Biochemist: The target is a rhodanese domain-containing protein from Cytophagia: MQKNTFTDISLSEMQQLRSNTDTVVVDVRESWEFEEFNEGGINIPLADIRQKRDLLDPFQTIIVICTNGVRSKVAAMDYCRVPEWADKKILHVKGGIIESV

The starting minibinder is: RKELEARIIEEFSRIAAKNPKFYSKFLKLAERHASNDDSIVTIIEEAFFEFADPDDLWDDIIELAELVDEYENQ

A model of the two together, with the target as the first chain:
Amino acid sequence: MQKNTFTDISLSEMQQLRSNTDTVVVDVRESWEFEEFNEGGINIPLADIRQKRDLLDPFQTIIVICTNGVRSKVAAMDYCRVPEWADKKILHVKGGIIESV
Amino acid sequence: RKELEARIIEEFSRIAAKNPKFYSKFLKLAERHASNDDSIVTIIEEAFFEFADPDDLWDDIIELAELVDEYENQ
Repeated sequence: MQKNTFTDISLSEMQQLRSNTDTVVVDVRESWEFEEFNEGGINIPLADIRQKRDLLDPFQTIIVICTNGVRSKVAAMDYCRVPEWADKKILHVKGGIIESV
Repeated sequence: RKELEARIIEEFSRIAAKNPKFYSKFLKLAERHASNDDSIVTIIEEAFFEFADPDDLWDDIIELAELVDEYENQ
């Protein structure tokens, strides 16, 4: 009923889950970081996530990633506080693209 | 890494000085964790997750997250 937490997943699990059309990967790094290399998805820099929430409305599962998990954890927490998204599954790639421990 | 912890404490102090509400919430969190031997970096990270909600603090939380991210990438 009420959803106010996210679930940690691995980079490998992200790659498996993203094949579902109901699922979106959100990379919250800066655009220059995304352009240099990325693991796909859409790029919404952390500072912009509140302004661009509506881009994610069509998806039932939102996977959030950054380089090492720090910025994406902030984004994941913020997404869990969106009341209209209580039914969405919020997943966080722990350790990010570099799989930091 | 110890040098980097000192840098992040210094950078955190500059941000917290600009935003007394964030600093006071951080102090409450640090007080709660004082007895369990947590590092200051861990306490700062937990402050992000406690305070990511307040609209007044969102820009400051973003800035601190970027500083912690920089620390973790070195």

Every structure and binding outcome here is computed, not measured.

What's A52S/D53E/D69I/E72S likely to do to binding?

Structural biologist: Likely diminish it. The binder's loop residue Ala52 grazes the target, while Asp53 forms a salt bridge with target Arg81. On helix 4, Asp69 pairs with target Arg71 and hydrogen-bonds to Asn68, and the binder's Glu72 rests against target Val70. The mutant cannot be placed reliably, and no single substitution can be blamed.

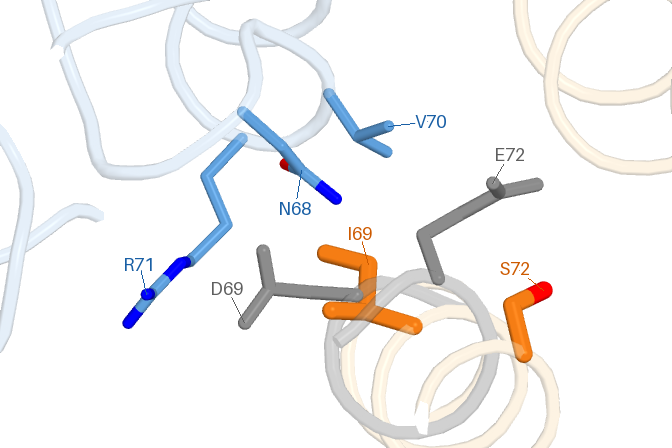
D69I/E72S near target Asn68, Val70 and Arg71, with old side chains gray, new ones orange and target residues blue. Each close-up shows one of several predicted models, with close polar atoms joined by dashes; the text follows the consensus of the predictions, so the two can differ.

Biochemist: Suppose F48T were present. Would this become a poorer binder?

Structural biologist: Yes, a poorer one is predicted. Phe48, on the binder's helix 3, lies against target Val74. The mutant's placement is uncertain, but threonine is probably too short and polar to cover that hydrophobic spot.

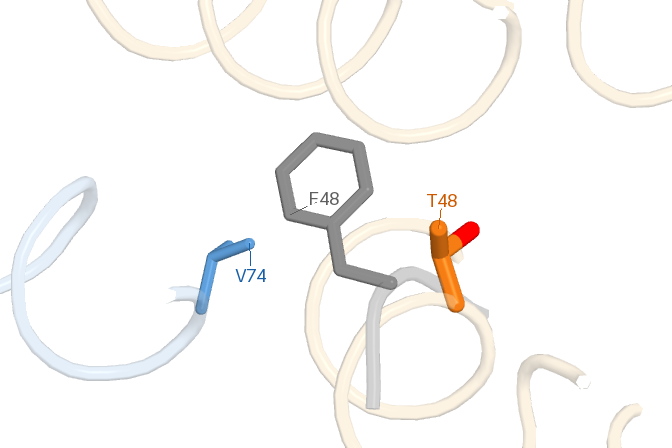
F48T beside target Val74.

Biochemist: True or false: D53G strengthens binding.

Structural biologist: False; predicted binding gets weaker. The binder's Asp53 holds target Arg50 through its backbone and Arg81 through its side chain. Glycine removes the charge and may loosen the loop, though there is no dependable model of the mutant complex to confirm that.

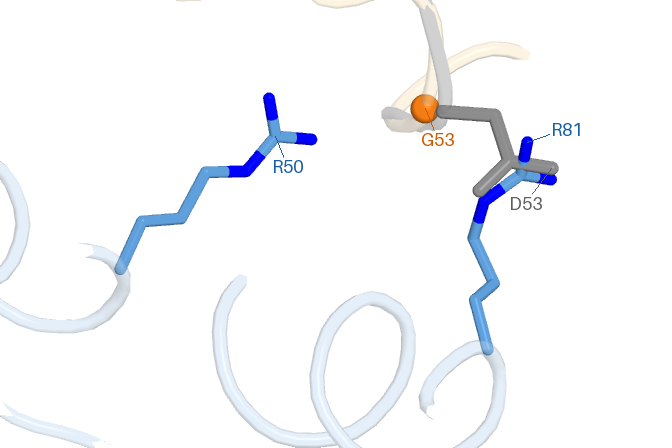
D53G with target Arg50 and Arg81.

Biochemist: Is A52V predicted to strengthen or weaken binding?

Structural biologist: Neither; predicted binding stays about the same. In the binder's loop, alanine skims target Asp78 and Arg81, and valine only skims Arg81. Target Val70 gains contact with binder Phe49 but loses binder Glu72. The starting sequence remains the working design.

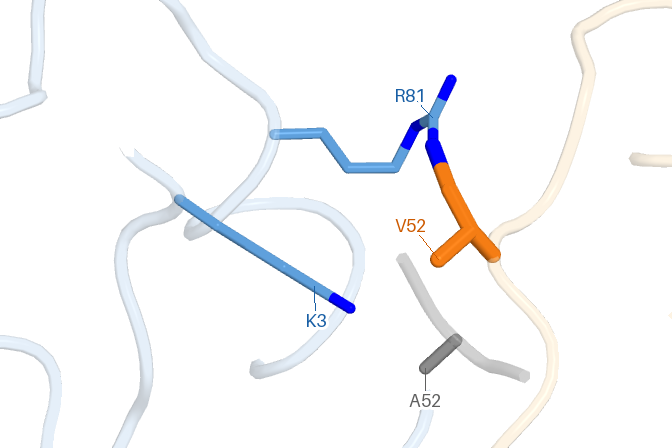
A52V with target Lys3 and Arg81, the old binder overlaid on the new pose.

Biochemist: Does E72K reduce affinity for the target?

Structural biologist: No, predicted affinity increases. Lysine on helix 4 leans on target Val70 as glutamate did, and binder Ile61 now reaches target Val74. That added packing may help, as may a positive charge on an acidic helix. E72K enters the working design.

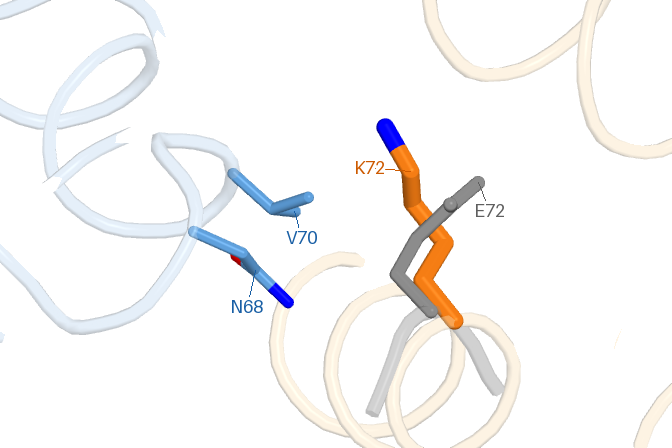
E72K beside target Asn68 and Val70.

Biochemist: What's A52V likely to do in this new background?

Structural biologist: Likely nothing. Neither alanine nor valine at this loop position makes a lasting contact with the target, so the extra hydrophobic bulk seems to have nothing to cover. Alanine stays.

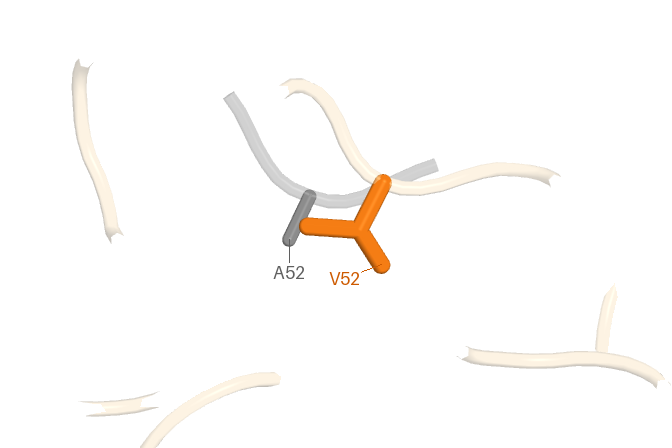
A52V, with no target residue near enough to draw.

Biochemist: Suppose K72N were present. Would binding be poorer?

Structural biologist: Yes, it is expected to be poorer. The binder's Lys72 lies against target Val70, whereas asparagine only brushes Val70 and Asn68. Both lysine and glutamate have longer aliphatic stems, which suggests that reach matters here.

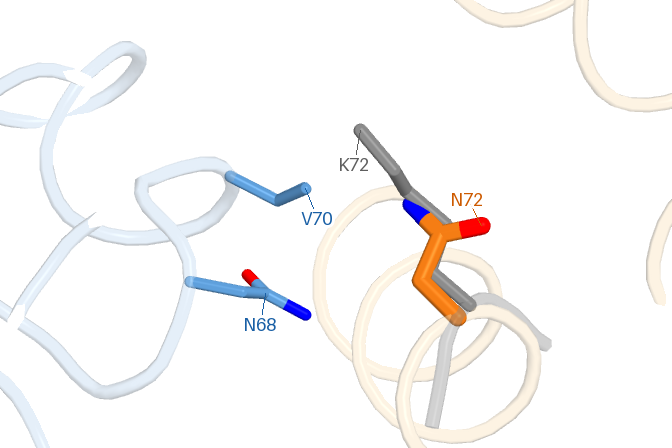
K72N with target Asn68 and Val70.

Biochemist: True or false: E46R/W58F/A65L/E66I strengthens binding.

Structural biologist: False; predicted binding gets much weaker, with no trustworthy placement. In the working design, Trp58 on helix 4 nestles among target Ile49, Arg50, Val74 and Asp78. Binder Glu46 and Ala65 make only glancing contacts, and Glu66 sits near the like-charged target Glu30. Phenylalanine may underfill the tryptophan's site, or leucine may crowd the interface, but the effects cannot be separated.

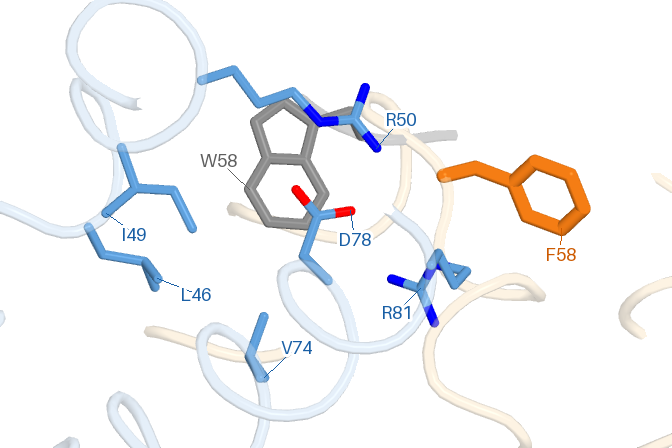
W58F overlaid on the earlier design's pose, among target Leu46, Ile49, Arg50, Val74, Asp78 and Arg81.

Biochemist: Is D69S predicted to strengthen or weaken binding?

Structural biologist: Neither; it is predicted to hold about level. Serine on helix 4 gives up the salt bridge to target Arg71, keeps the Val70 contact and Asn68 hydrogen bond, and adds a backbone hydrogen bond to Asn68. Binder Asn73 loses its own bond to that residue. Gains and losses may cancel, and the working design is unchanged.

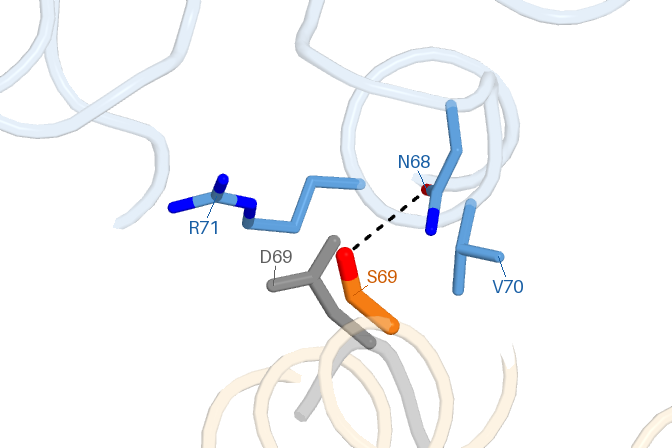
D69S with target Asn68, Val70 and Arg71.

Biochemist: Does N73F reduce affinity?

Structural biologist: Yes, computed affinity decreases. Asn73, near the binder's C-terminus, hydrogen-bonds to target Asn68. Phenylalanine instead settles against target Thr67 and Ile98. A bulky ring seems ill suited to this helix end, even though it finds new contacts.

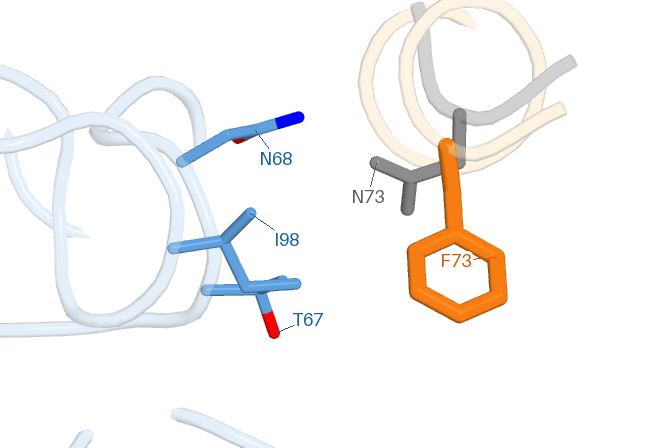
N73F with target Thr67, Asn68 and Ile98.

Biochemist: What's N73G likely to do to binding?

Structural biologist: Likely nothing. Glycine also loses the hydrogen bond, leaving just a faint contact with target Asn68. That bond therefore looks dispensable, and phenylalanine's penalty more plausibly comes from the ring itself. The substitution is not carried forward.

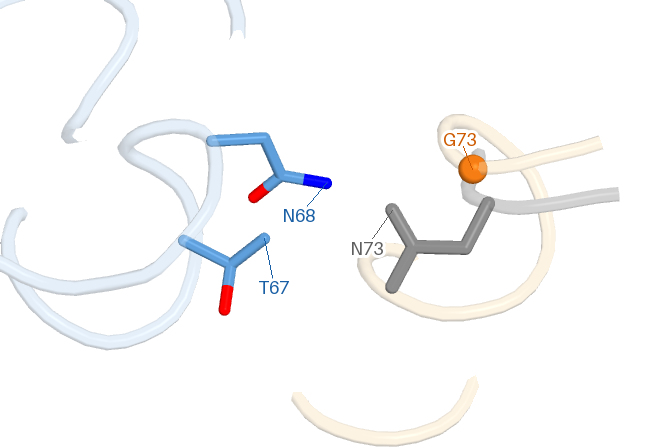
N73G beside target Thr67 and Asn68.

Biochemist: Suppose F49Y were present. Would this become a poorer binder?

Structural biologist: No, a better one is predicted. In the working design, Phe49 on helix 3 contacts target Val74. Tyrosine keeps that contact and adds target Lys73, although binder Ile61 eases off target Val74. A ring with a polar tip may suit lysine's hydrocarbon stem and charged end. F49Y is kept.

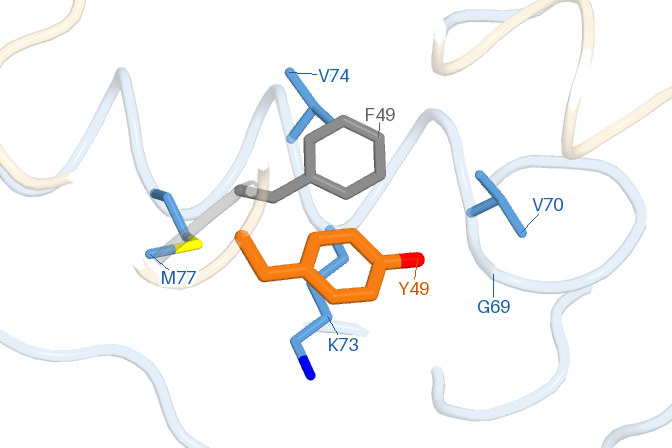
F49Y among target Gly69, Val70, Lys73, Val74 and Met77.

Biochemist: True or false: Y49H/A52K/I61R/E66F strengthens binding.

Structural biologist: False; modelled binding gets far weaker. Binder His49 loses the tyrosine's packing against target Lys73 and Val74, and binder Phe48 also leaves Val74. The new Lys52 and Arg61 hardly engage the target, while binder Phe66 meets target Glu30 and Arg71. Uncovering the hydrophobic patch is a plausible cause, but no substitution is isolated.

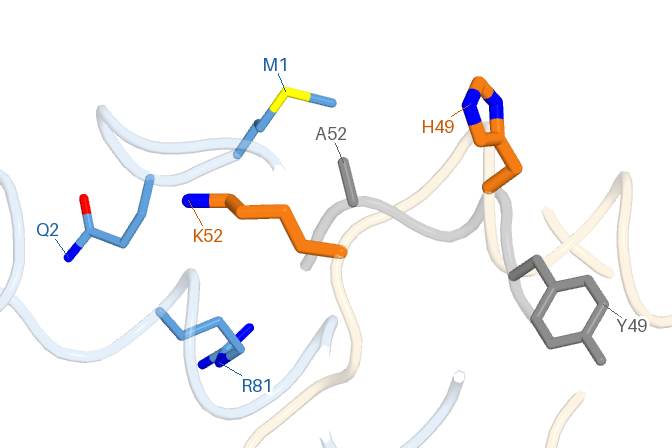
Y49H/A52K with target Met1, Gln2 and Arg81, the old binder overlaid on the new pose.

Biochemist: Is F48M predicted to strengthen or weaken binding?

Structural biologist: Neither; predicted binding is about as before. Methionine covers target Val74 as phenylalanine does. Taken with threonine's result, this suggests the position needs a sizeable hydrophobic side chain, not necessarily an aromatic one. The working design retains Phe48.

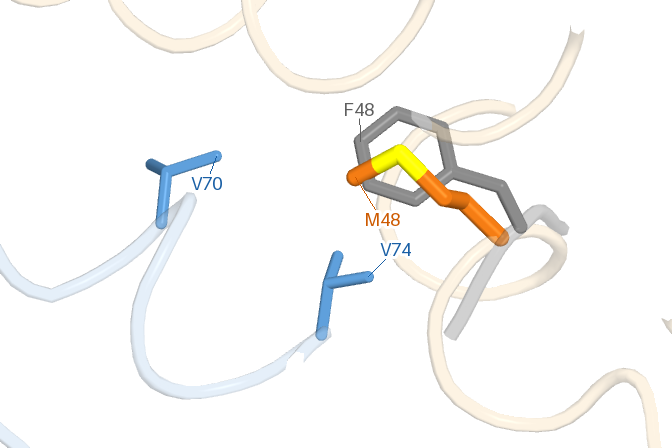
F48M beside target Val70 and Val74.

Biochemist: Does D53G/I62V/D69S/N73S reduce affinity?

Structural biologist: No, predicted affinity increases, and all four join the working design. Binder Gly53 makes a backbone hydrogen bond to target Arg50, and binder Val62 preserves isoleucine's contacts with target Leu46 and Ala47. Binder Ser69 again trades the salt bridge with target Arg71 for a backbone bond to Asn68, which binder Ser73 scarcely reaches.

Elsewhere, binder Phe48 gains target Val70, binder Tyr49 forms a backbone hydrogen bond with target Arg81, and binder Trp58 bonds to the backbone of target Leu46. D53G alone was unfavorable, but by this stage the binder's Asp53 has no stable contact to lose, which may explain the difference. The credit belongs to the set.

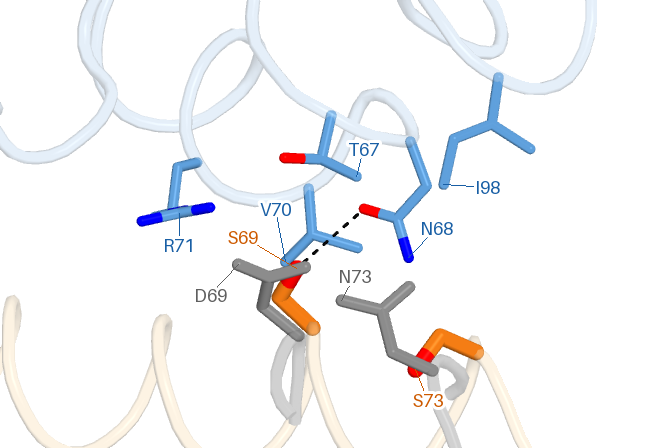
D69S/N73S with target Thr67, Asn68, Val70, Arg71 and Ile98.

Biochemist: What's A47T likely to do to binding?

Structural biologist: Likely enhance it. Neither alanine nor threonine at this helix 3 position touches the target consistently, so the contacts don't explain the gain. A47T is carried forward.

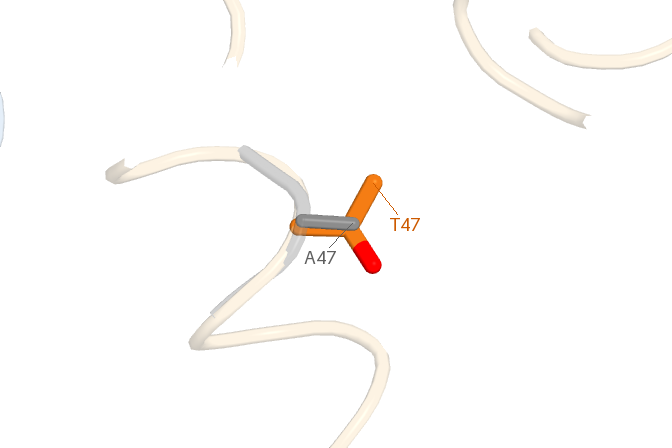
A47T, with no target residue within drawing range.

Biochemist: Suppose G53Y were present. Would binding be poorer?

Structural biologist: Yes, far poorer in the prediction. Tyrosine keeps the loop's backbone hydrogen bond to target Arg50, but binder Tyr49 loses its backbone bond to target Arg81, while binder Ser73 gains a bond to target Asn68. The loop may now favor a shape that glycine adopts more easily than a bulky residue. Glycine stays.

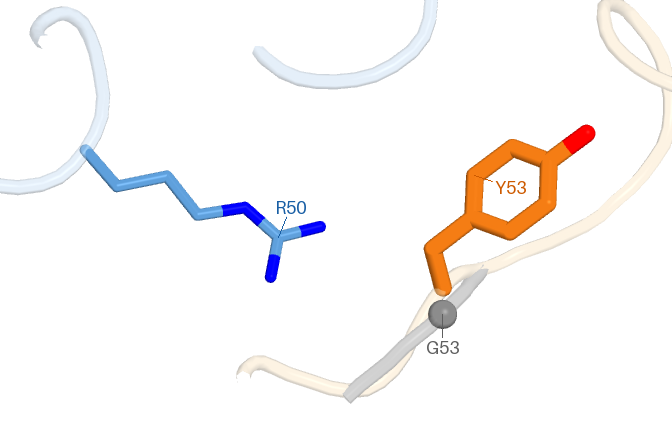
G53Y beside target Arg50.

Biochemist: Which design comes out best overall?

Structural biologist: The one carrying A47T/F49Y/D53G/I62V/D69S/E72K/N73S. It is predicted to bind far better than the start, with a confidently modelled interface. Its sequence is: RKELEARIIEEFSRIAAKNPKFYSKFLKLAERHASNDDSIVTIIEETFYEFAGPDDLWDDIVELAELVSEYKSQ

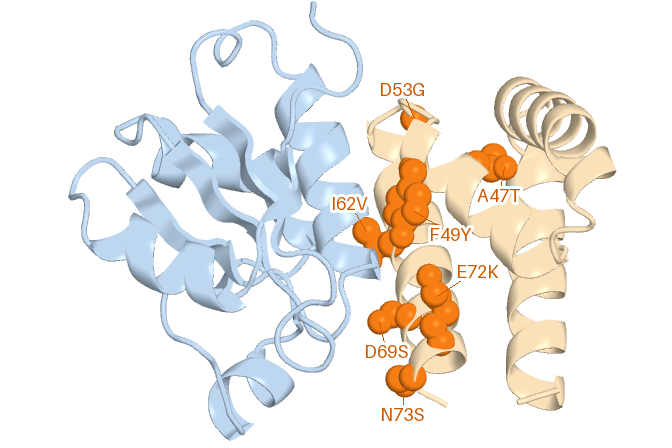
The final complex, with the target pale blue, the binder pale orange and side chains that differ from the start as orange spheres.

Biochemist: So what does this target want from a binder?

Structural biologist: The predictions favor hydrophobic cover over target Val70 and Val74. On the binder, that means phenylalanine or methionine at 48, tyrosine at 49 to reach target Lys73 as well, valine at 68, and a long side chain at 72, where lysine does best of those tried. Binder Trp58 fills the site lined by target Leu46, Ile49, Arg50, Val74 and Asp78, and a branched aliphatic residue at binder position 62 covers target Leu46 and Ala47.

Around that core, the favored design pairs binder Asp55 with target Arg50 and has glycine at 53, making a backbone bond to the same arginine. Serine or aspartate at binder position 69 supplies a hydrogen bond to target Asn68. Threonine is preferred at 47, for no visible reason.

The predictions argue against short polar residues at binder positions 48 and 72, bulky rings at 53 and 73, and removing Asp53 while it still forms a salt bridge. They also suggest caution about replacing the binder's Trp58 or Tyr49, although those losses appear only alongside other substitutions.